User: My target is bacterial ribosomal protein S9, part of the 30S subunit. The site is a largely helical surface with adjoining loops, and the binder is an antibody Fv.

Target: MEHAVGTRKRAVAKVWLLPGPGEFSINGKKIDEYLKRRDLVELALRPLHLTESVSKLDVKVQVSGGGVSAQASAISFGIARALVKHEPTYQKQLKDAGLLTRDSREKERMKYGLAKRRKSFQWTKR

Starting design: VH: QVQLVQSGAEVKKPGASVKVSCKASGYTFARHYMHWVRQAPGQGLEWMGYILPRYDLIKYNEKFKGKATMTSDTSASTAYMELSSLRSDDTAVYYCARLSSRTRALEYWGQGTTVTVSS VL: DIVMTQSPSTLSASVGDRVTITCKASQSILKVLAWYQQKPGKAPKLLISDASTLQSGVPSRFSGSGSGTEFTLTISSLQPDDFATYFCQQSVLNPNTFGQGTKLEIK

Co-folded model of the target and the binder:
Amino acid sequence: MEHAVGTRKRAVAKVWLLPGPGEFSINGKKIDEYLKRRDLVELALRPLHLTESVSKLDVKVQVSGGGVSAQASAISFGIARALVKHEPTYQKQLKDAGLLTRDSREKERMKYGLAKRRKSFQWTKR
Amino acid sequence: QVQLVQSGAEVKKPGASVKVSCKASGYTFARHYMHWVRQAPGQGLEWMGYILPRYDLIKYNEKFKGKATMTSDTSASTAYMELSSLRSDDTAVYYCARLSSRTRALEYWGQGTTVTVSS
Amino acid sequence: DIVMTQSPSTLSASVGDRVTITCKASQSILKVLAWYQQKPGKAPKLLISDASTLQSGVPSRFSGSGSGTEFTLTISSLQPDDFATYFCQQSVLNPNTFGQGTKLEIK
């Protein structure tokens, strides 16, 4: 069982991955019932789809804050982080898809910090 | 007892299209990735893409975008692959194959469908 | 794309021989490699997944090893039933790619 947190704007998603046939619940509801829109379901599933894992892992999500679109993105980031803990060979594929990108606000805070004096300044690409 | 049974051989003229079927049994069709792989005469295996029927999620090998269209019918437990604007170099055996439940390997294979494109 | 290169392309051997087939990847695929056996007119059959995990029902004379970029399939004592073409496959990155195949001929 692997656990990770994903965030987007004000949305926070706590994600748990377990071995299983592909059950997916968000706040006690099935993914389709919670997100309703096909584009948001596909967004949330994206890290699992890229790794061909949609029906190999059960997913439990507790999400709060933000709107439903921000919640779907937060879920996607949380799943991607949990997937890398589960299977490190997914890291490059998920990173290249932008699903492991560090929060831009945390990066901005570190930029103004006293210890943040490095030769290689990172930025987020879309 | 997993079985993948494909449609029969097809002979087509250049410019036509063909739709290959792959009927699955012995497992929950919608919950497993189905891959398509082709093998031209005297050649090796070439991956074409996959579909997950449950969410109609599809990934194509870029080489076959515009040539191949993958679909599924969950009520019939059948995956389809349509090839358009056939050319002689589309002559091959086309396989469906189901992804393993545990690994990233192709565990079960259909018997193959020979598509021959000739004038 | 990750290029998978098998060697040799053709191998002739006698019953009882120890046979080794090599598969090289153009970049690291860690251990995400499968081996398949294909007999004339038949679909491929999965032998080994994750470089070394033997598929259920596959004889124990088959074994696989390797990680990173170099992998081997070994048949410890060749049997007449082992006449076939063997393919390796990486599935760590899309597009998935197969080696060009190794035809094993029984003398």

Reply: All structures and binding outcomes here are predicted rather than measured. Numbering is sequential along each chain, and residues without a heavy-chain or light-chain label belong to the target.

User: How does heavy-chain Y33F/L99Q compare with the starting design in affinity?

Reply: The tyrosine hydrogen-bonds to H49 and lies against H49, E52 and V54; the leucine touches E52. Predicted affinity falls short of the start, with no reliable binding arrangement. Losing the hydroxyl or introducing polar glutamine could be responsible.

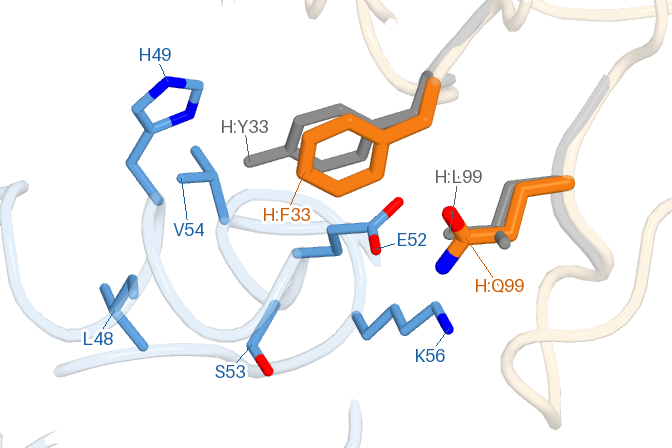
Heavy-chain Y33F/L99Q near H49, E52 and V54, with old side chains gray, new ones orange and target residues blue. Throughout, dashed lines are the polar contacts of just the one model drawn; the description keeps to bonds found in a majority of the models.

User: Does heavy-chain S100G with light-chain L30Y/L93F/N94H make the binder less effective?

Reply: The serine has a backbone hydrogen bond with K56, the leucines touch T89 and Q93 respectively, and the asparagine grazes Q93. This mutant is predicted to be far more effective and becomes the running best. Glycine only brushes K56, tyrosine keeps T89, phenylalanine meets K92, and histidine reaches L50. Covering that hydrophobic leucine may help, though no mutation is isolated.

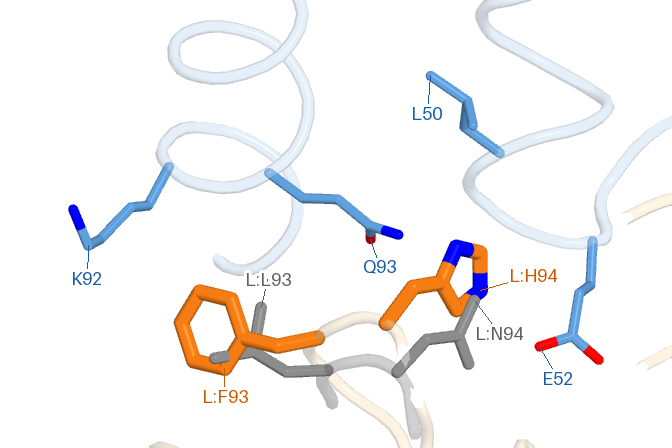
Light-chain L93F/N94H near L50, K92 and Q93.

User: Does light-chain V92L/H94Y bind less well than the running best?

Reply: The valine skims T89 and Q93, while the histidine rests on L50. The mutant is modelled to bind far less well, without a dependable pose. The larger side chains may crowd this edge.

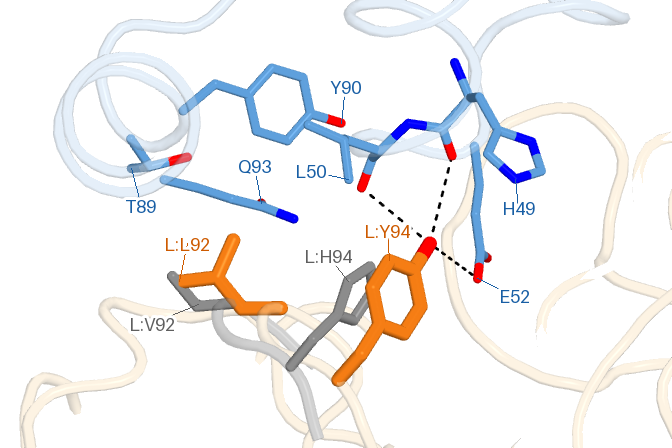
Light-chain V92L/H94Y near L50, T89 and Q93.

User: If the running best acquires heavy-chain L52V and light-chain Y30F, which way does binding move?

Reply: The leucine contacts V54 and the tyrosine T89. Predicted binding moves downward. Phenylalanine retains T89, but valine scarcely reaches V54, and heavy-chain Y33 trades its H49 hydrogen bond for bonds to nearby target backbone. Looser packing is one possible cause.

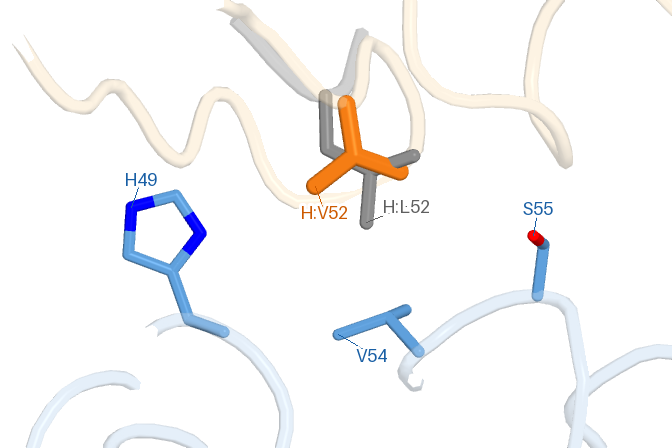
Heavy-chain L52V near H49, V54 and S55.

User: Is heavy-chain Y55F/G100E an improvement?

Reply: The tyrosine sits on a hydrophobic patch of I31, V41, L45 and V54, with a backbone hydrogen bond to R38; the glycine brushes K56. The prediction is a large regression, with no trustworthy placement. The hydroxyl may matter, or glutamate may fit the loop poorly.

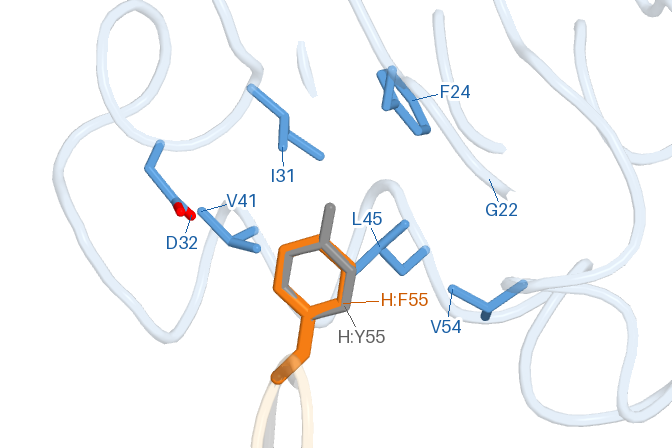
Heavy-chain Y55F near I31, V41, L45 and V54.

User: Is heavy-chain Y55I/S101N with light-chain Y30W/H94V expected to enhance or reduce affinity?

Reply: In order, the old residues touch the hydrophobic patch, K56 (faintly), T89 and L50. The combination is expected to reduce affinity sharply. No convincing complex emerges, so contacts cannot identify the cause.

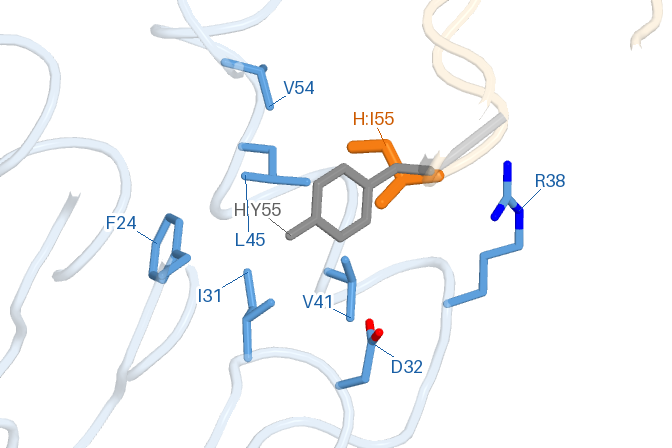
Heavy-chain Y55I near I31, V41, L45 and V54.

User: How does heavy-chain H32Y/R104L compare with the running best?

Reply: The histidine grazes S55; the arginine hydrogen-bonds to T89 and leans on Y90. The mutant falls far short in predicted affinity, and its placement is uncertain. Leucine cannot replace arginine's polar bond, which may contribute.

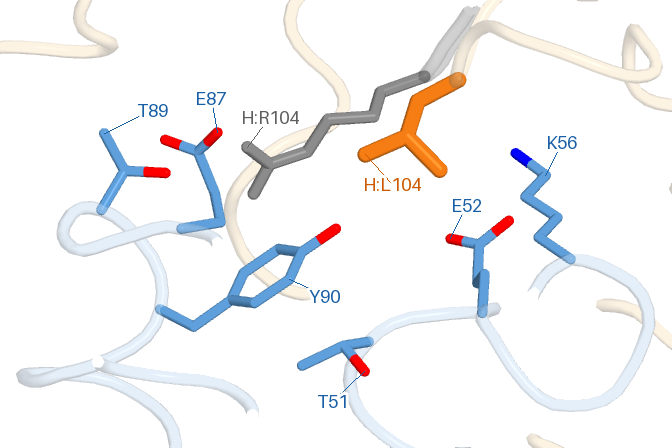
Heavy-chain R104L near E87, T89 and Y90.

User: Does heavy-chain Y33R/Y50K/Y55H with light-chain N96D make binding less effective?

Reply: The first two tyrosines hydrogen-bond with H49 and touch E52, the third covers the hydrophobic patch, and the asparagine skims E52. Computed binding is much less effective, with no settled pose. Replacing three tyrosines probably removes too much packing surface.

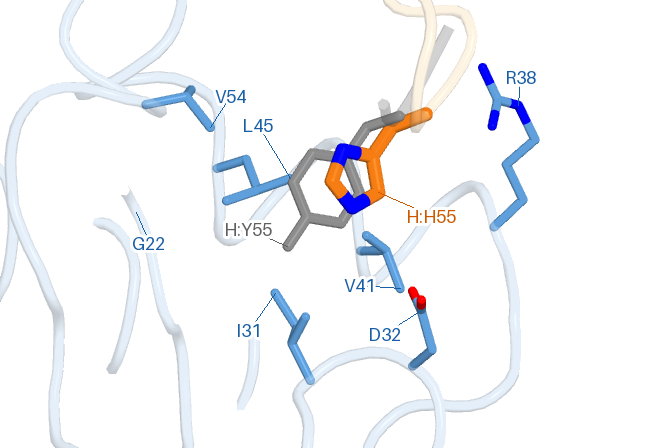
Heavy-chain Y55H near I31, V41, L45 and V54.

User: Does heavy-chain Y33F/I58K bind less well?

Reply: Both old residues hydrogen-bond with H49, the isoleucine through backbone. Predicted binding is far weaker, and the new contacts are unclear. A second setback involving heavy-chain Y33F suggests the hydroxyl matters, though neither mutant isolates it.

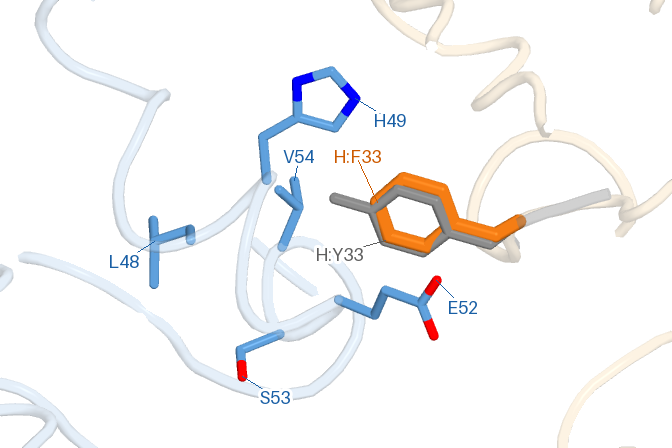
Heavy-chain Y33F near H49, E52 and V54.

User: Where would binding move with heavy-chain Y33R and light-chain N96D?

Reply: The tyrosine engages H49, E52 and V54; the asparagine just reaches E52. Modelled binding moves steeply downward, without a credible arrangement. Arginine may substitute poorly for the ring, and aspartate may repel E52.

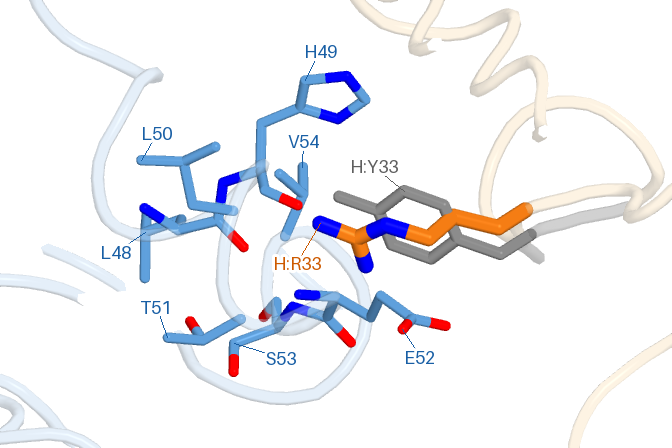
Heavy-chain Y33R near H49, E52 and V54.

User: Does heavy-chain H32A/Y55W improve binding?

Reply: The histidine grazes S55, and the tyrosine covers the hydrophobic patch. A large regression is predicted. Alanine still grazes S55, while tryptophan gains D32 and loses V54, suggesting that the larger ring fits the patch less well.

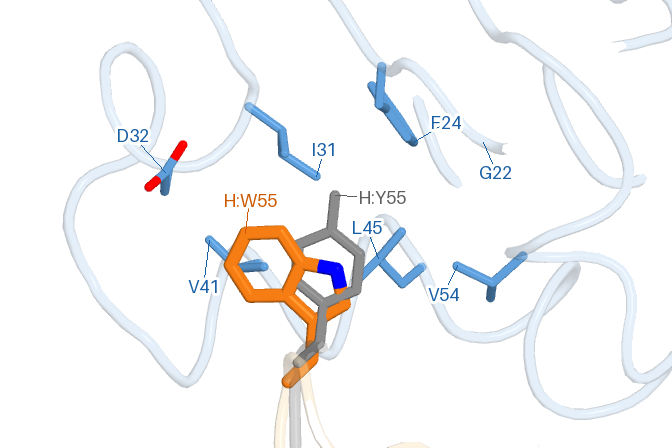
Heavy-chain Y55W near I31, D32, L45 and V54.

User: Should heavy-chain R31F/Y55W/K59S/R104K enhance or reduce affinity?

Reply: The first arginine forms a salt bridge with E23 and hydrogen bonds with P21 and S55. The others touch the patch, H49 (lightly), and T89 and Y90. Affinity is expected to drop greatly, with no reliable pose. Disrupted polar contacts may compound the tryptophan's bulk.

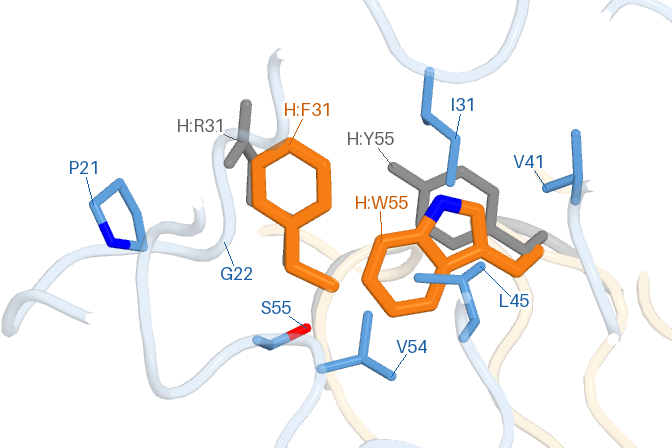
Heavy-chain R31F/Y55W near P21, L45, V54 and S55.

User: How does heavy-chain D56S/L99V compare in affinity?

Reply: The aspartate has a backbone hydrogen bond with R38, and the leucine presses on E52. The mutant is predicted to outperform the running best and replaces it. Serine keeps the bond, while valine mostly withdraws from E52. These contacts do not explain the gain.

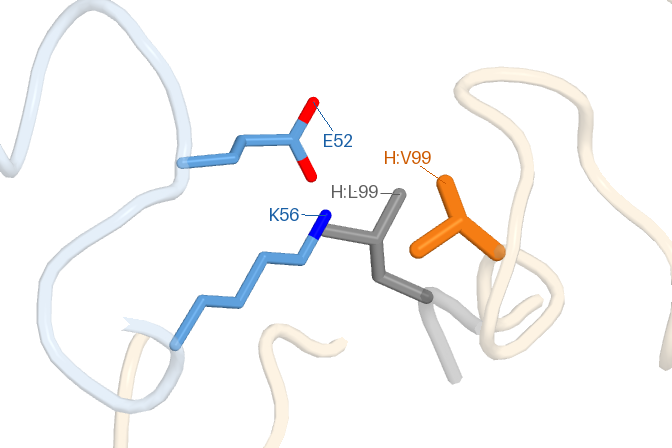
Heavy-chain L99V near E52 and K56.

User: Does heavy-chain Y33S/R54A render the binder less effective?

Reply: The tyrosine holds H49 and E52; the arginine hydrogen-bonds to the G22 backbone. The mutant is computed to be far less effective and cannot be placed confidently. Both replacements are probably too short to maintain those contacts.

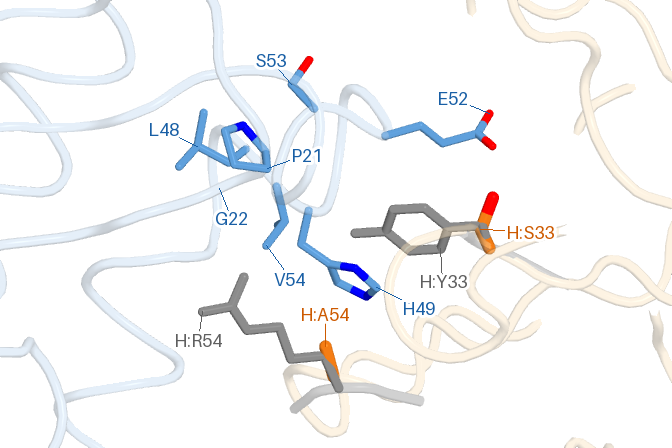
Heavy-chain Y33S/R54A near G22, H49 and E52.

User: Does heavy-chain S56D with light-chain F93L bind less well?

Reply: The serine has the backbone bond with R38, and the phenylalanine touches K92 and Q93. Restoring these starting residues gives better predicted binding and a new running best. Those contacts persist, light-chain V32 meets T89, and light-chain H94 gains a backbone hydrogen bond with Q93. The smaller leucine may let the light chain settle closer.

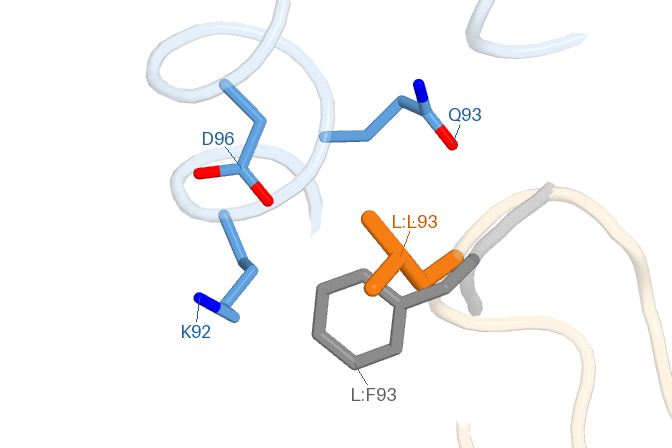
Light-chain F93L near K92, Q93 and D96.

User: Which way would heavy-chain Y33D/Y55F with light-chain V32K/L93T move binding?

Reply: The first tyrosine contacts H49 and E52, the second the patch, the valine T89, and the leucine K92 and Q93. Predicted binding moves far downward. Phenylalanine keeps the patch and lysine pairs with E87, but threonine hardly reaches Q93, and heavy-chain R104 leaves T89 and Y90 for E52. Aspartate lies near E52, where like charges probably repel.

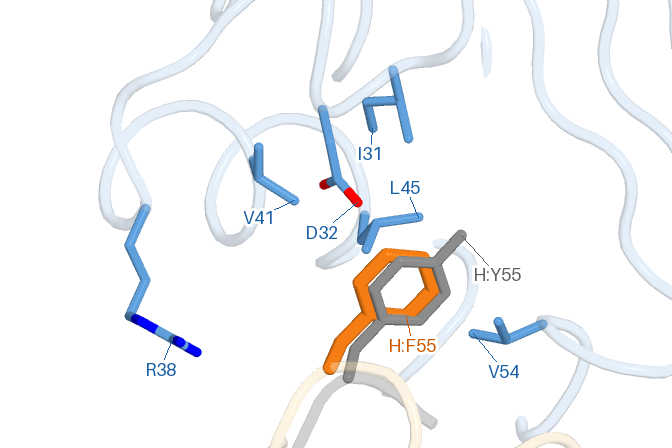
Heavy-chain Y55F near I31, R38, L45 and V54.

User: Is heavy-chain R31P/Y33H/L57W with light-chain Y30V an improvement?

Reply: In order, the old residues contact S55; H49 and E52; E42, L45 and H49; and T89. The prediction is a large regression. The replacements keep those neighbours and tryptophan adds V41, but heavy-chain L52, R54 and Y55 lose V54, G22 and I31 respectively. The added bulk may displace their loop.

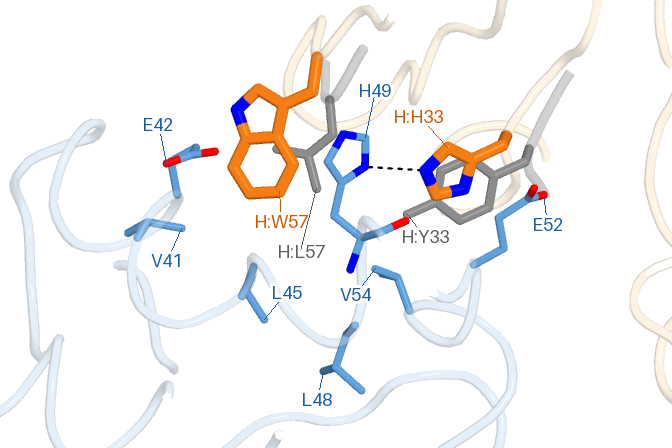
Heavy-chain Y33H/L57W near V41, L45, H49 and E52.

User: Which design is best overall?

Reply: It carries heavy-chain L99V/S100G and light-chain L30Y/N94H. It is predicted to bind far better than the start, with a confidently modelled interface.

Final design: VH: QVQLVQSGAEVKKPGASVKVSCKASGYTFARHYMHWVRQAPGQGLEWMGYILPRYDLIKYNEKFKGKATMTSDTSASTAYMELSSLRSDDTAVYYCARVGSRTRALEYWGQGTTVTVSS VL: DIVMTQSPSTLSASVGDRVTITCKASQSIYKVLAWYQQKPGKAPKLLISDASTLQSGVPSRFSGSGSGTEFTLTISSLQPDDFATYFCQQSVLHPNTFGQGTKLEIK

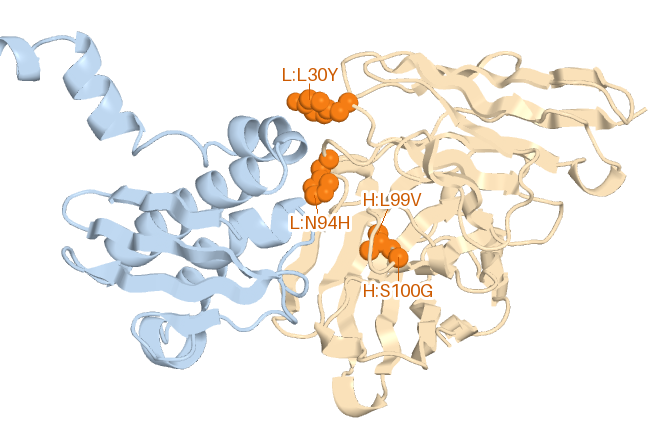
The final complex, with the target pale blue, the binder pale orange and side chains differing from the start as orange spheres.

User: What does this target want from a binder?

Reply: The predictions favor tyrosines at heavy-chain 33 and 50, offering rings and hydrogen bonds around H49 and E52, with heavy-chain H35 also bonding to E52. Heavy-chain Y55, L52 and L57 cover the hydrophobic surface around I31, L45 and V54, while heavy-chain R104 supplies a long, positive side chain for E87, T89 and Y90.

They also favor small residues at heavy-chain 99 and 100, light-chain Y30 against T89, light-chain L93 beside K92 and Q93, and light-chain H94 on L50. Because the mutations come in groups, these individual preferences are inferences. The predictions argue against replacing heavy-chain Y33, Y55 or R104, even conservatively, placing negative charge beside E52, or adding tryptophan at the hydrophobic patch.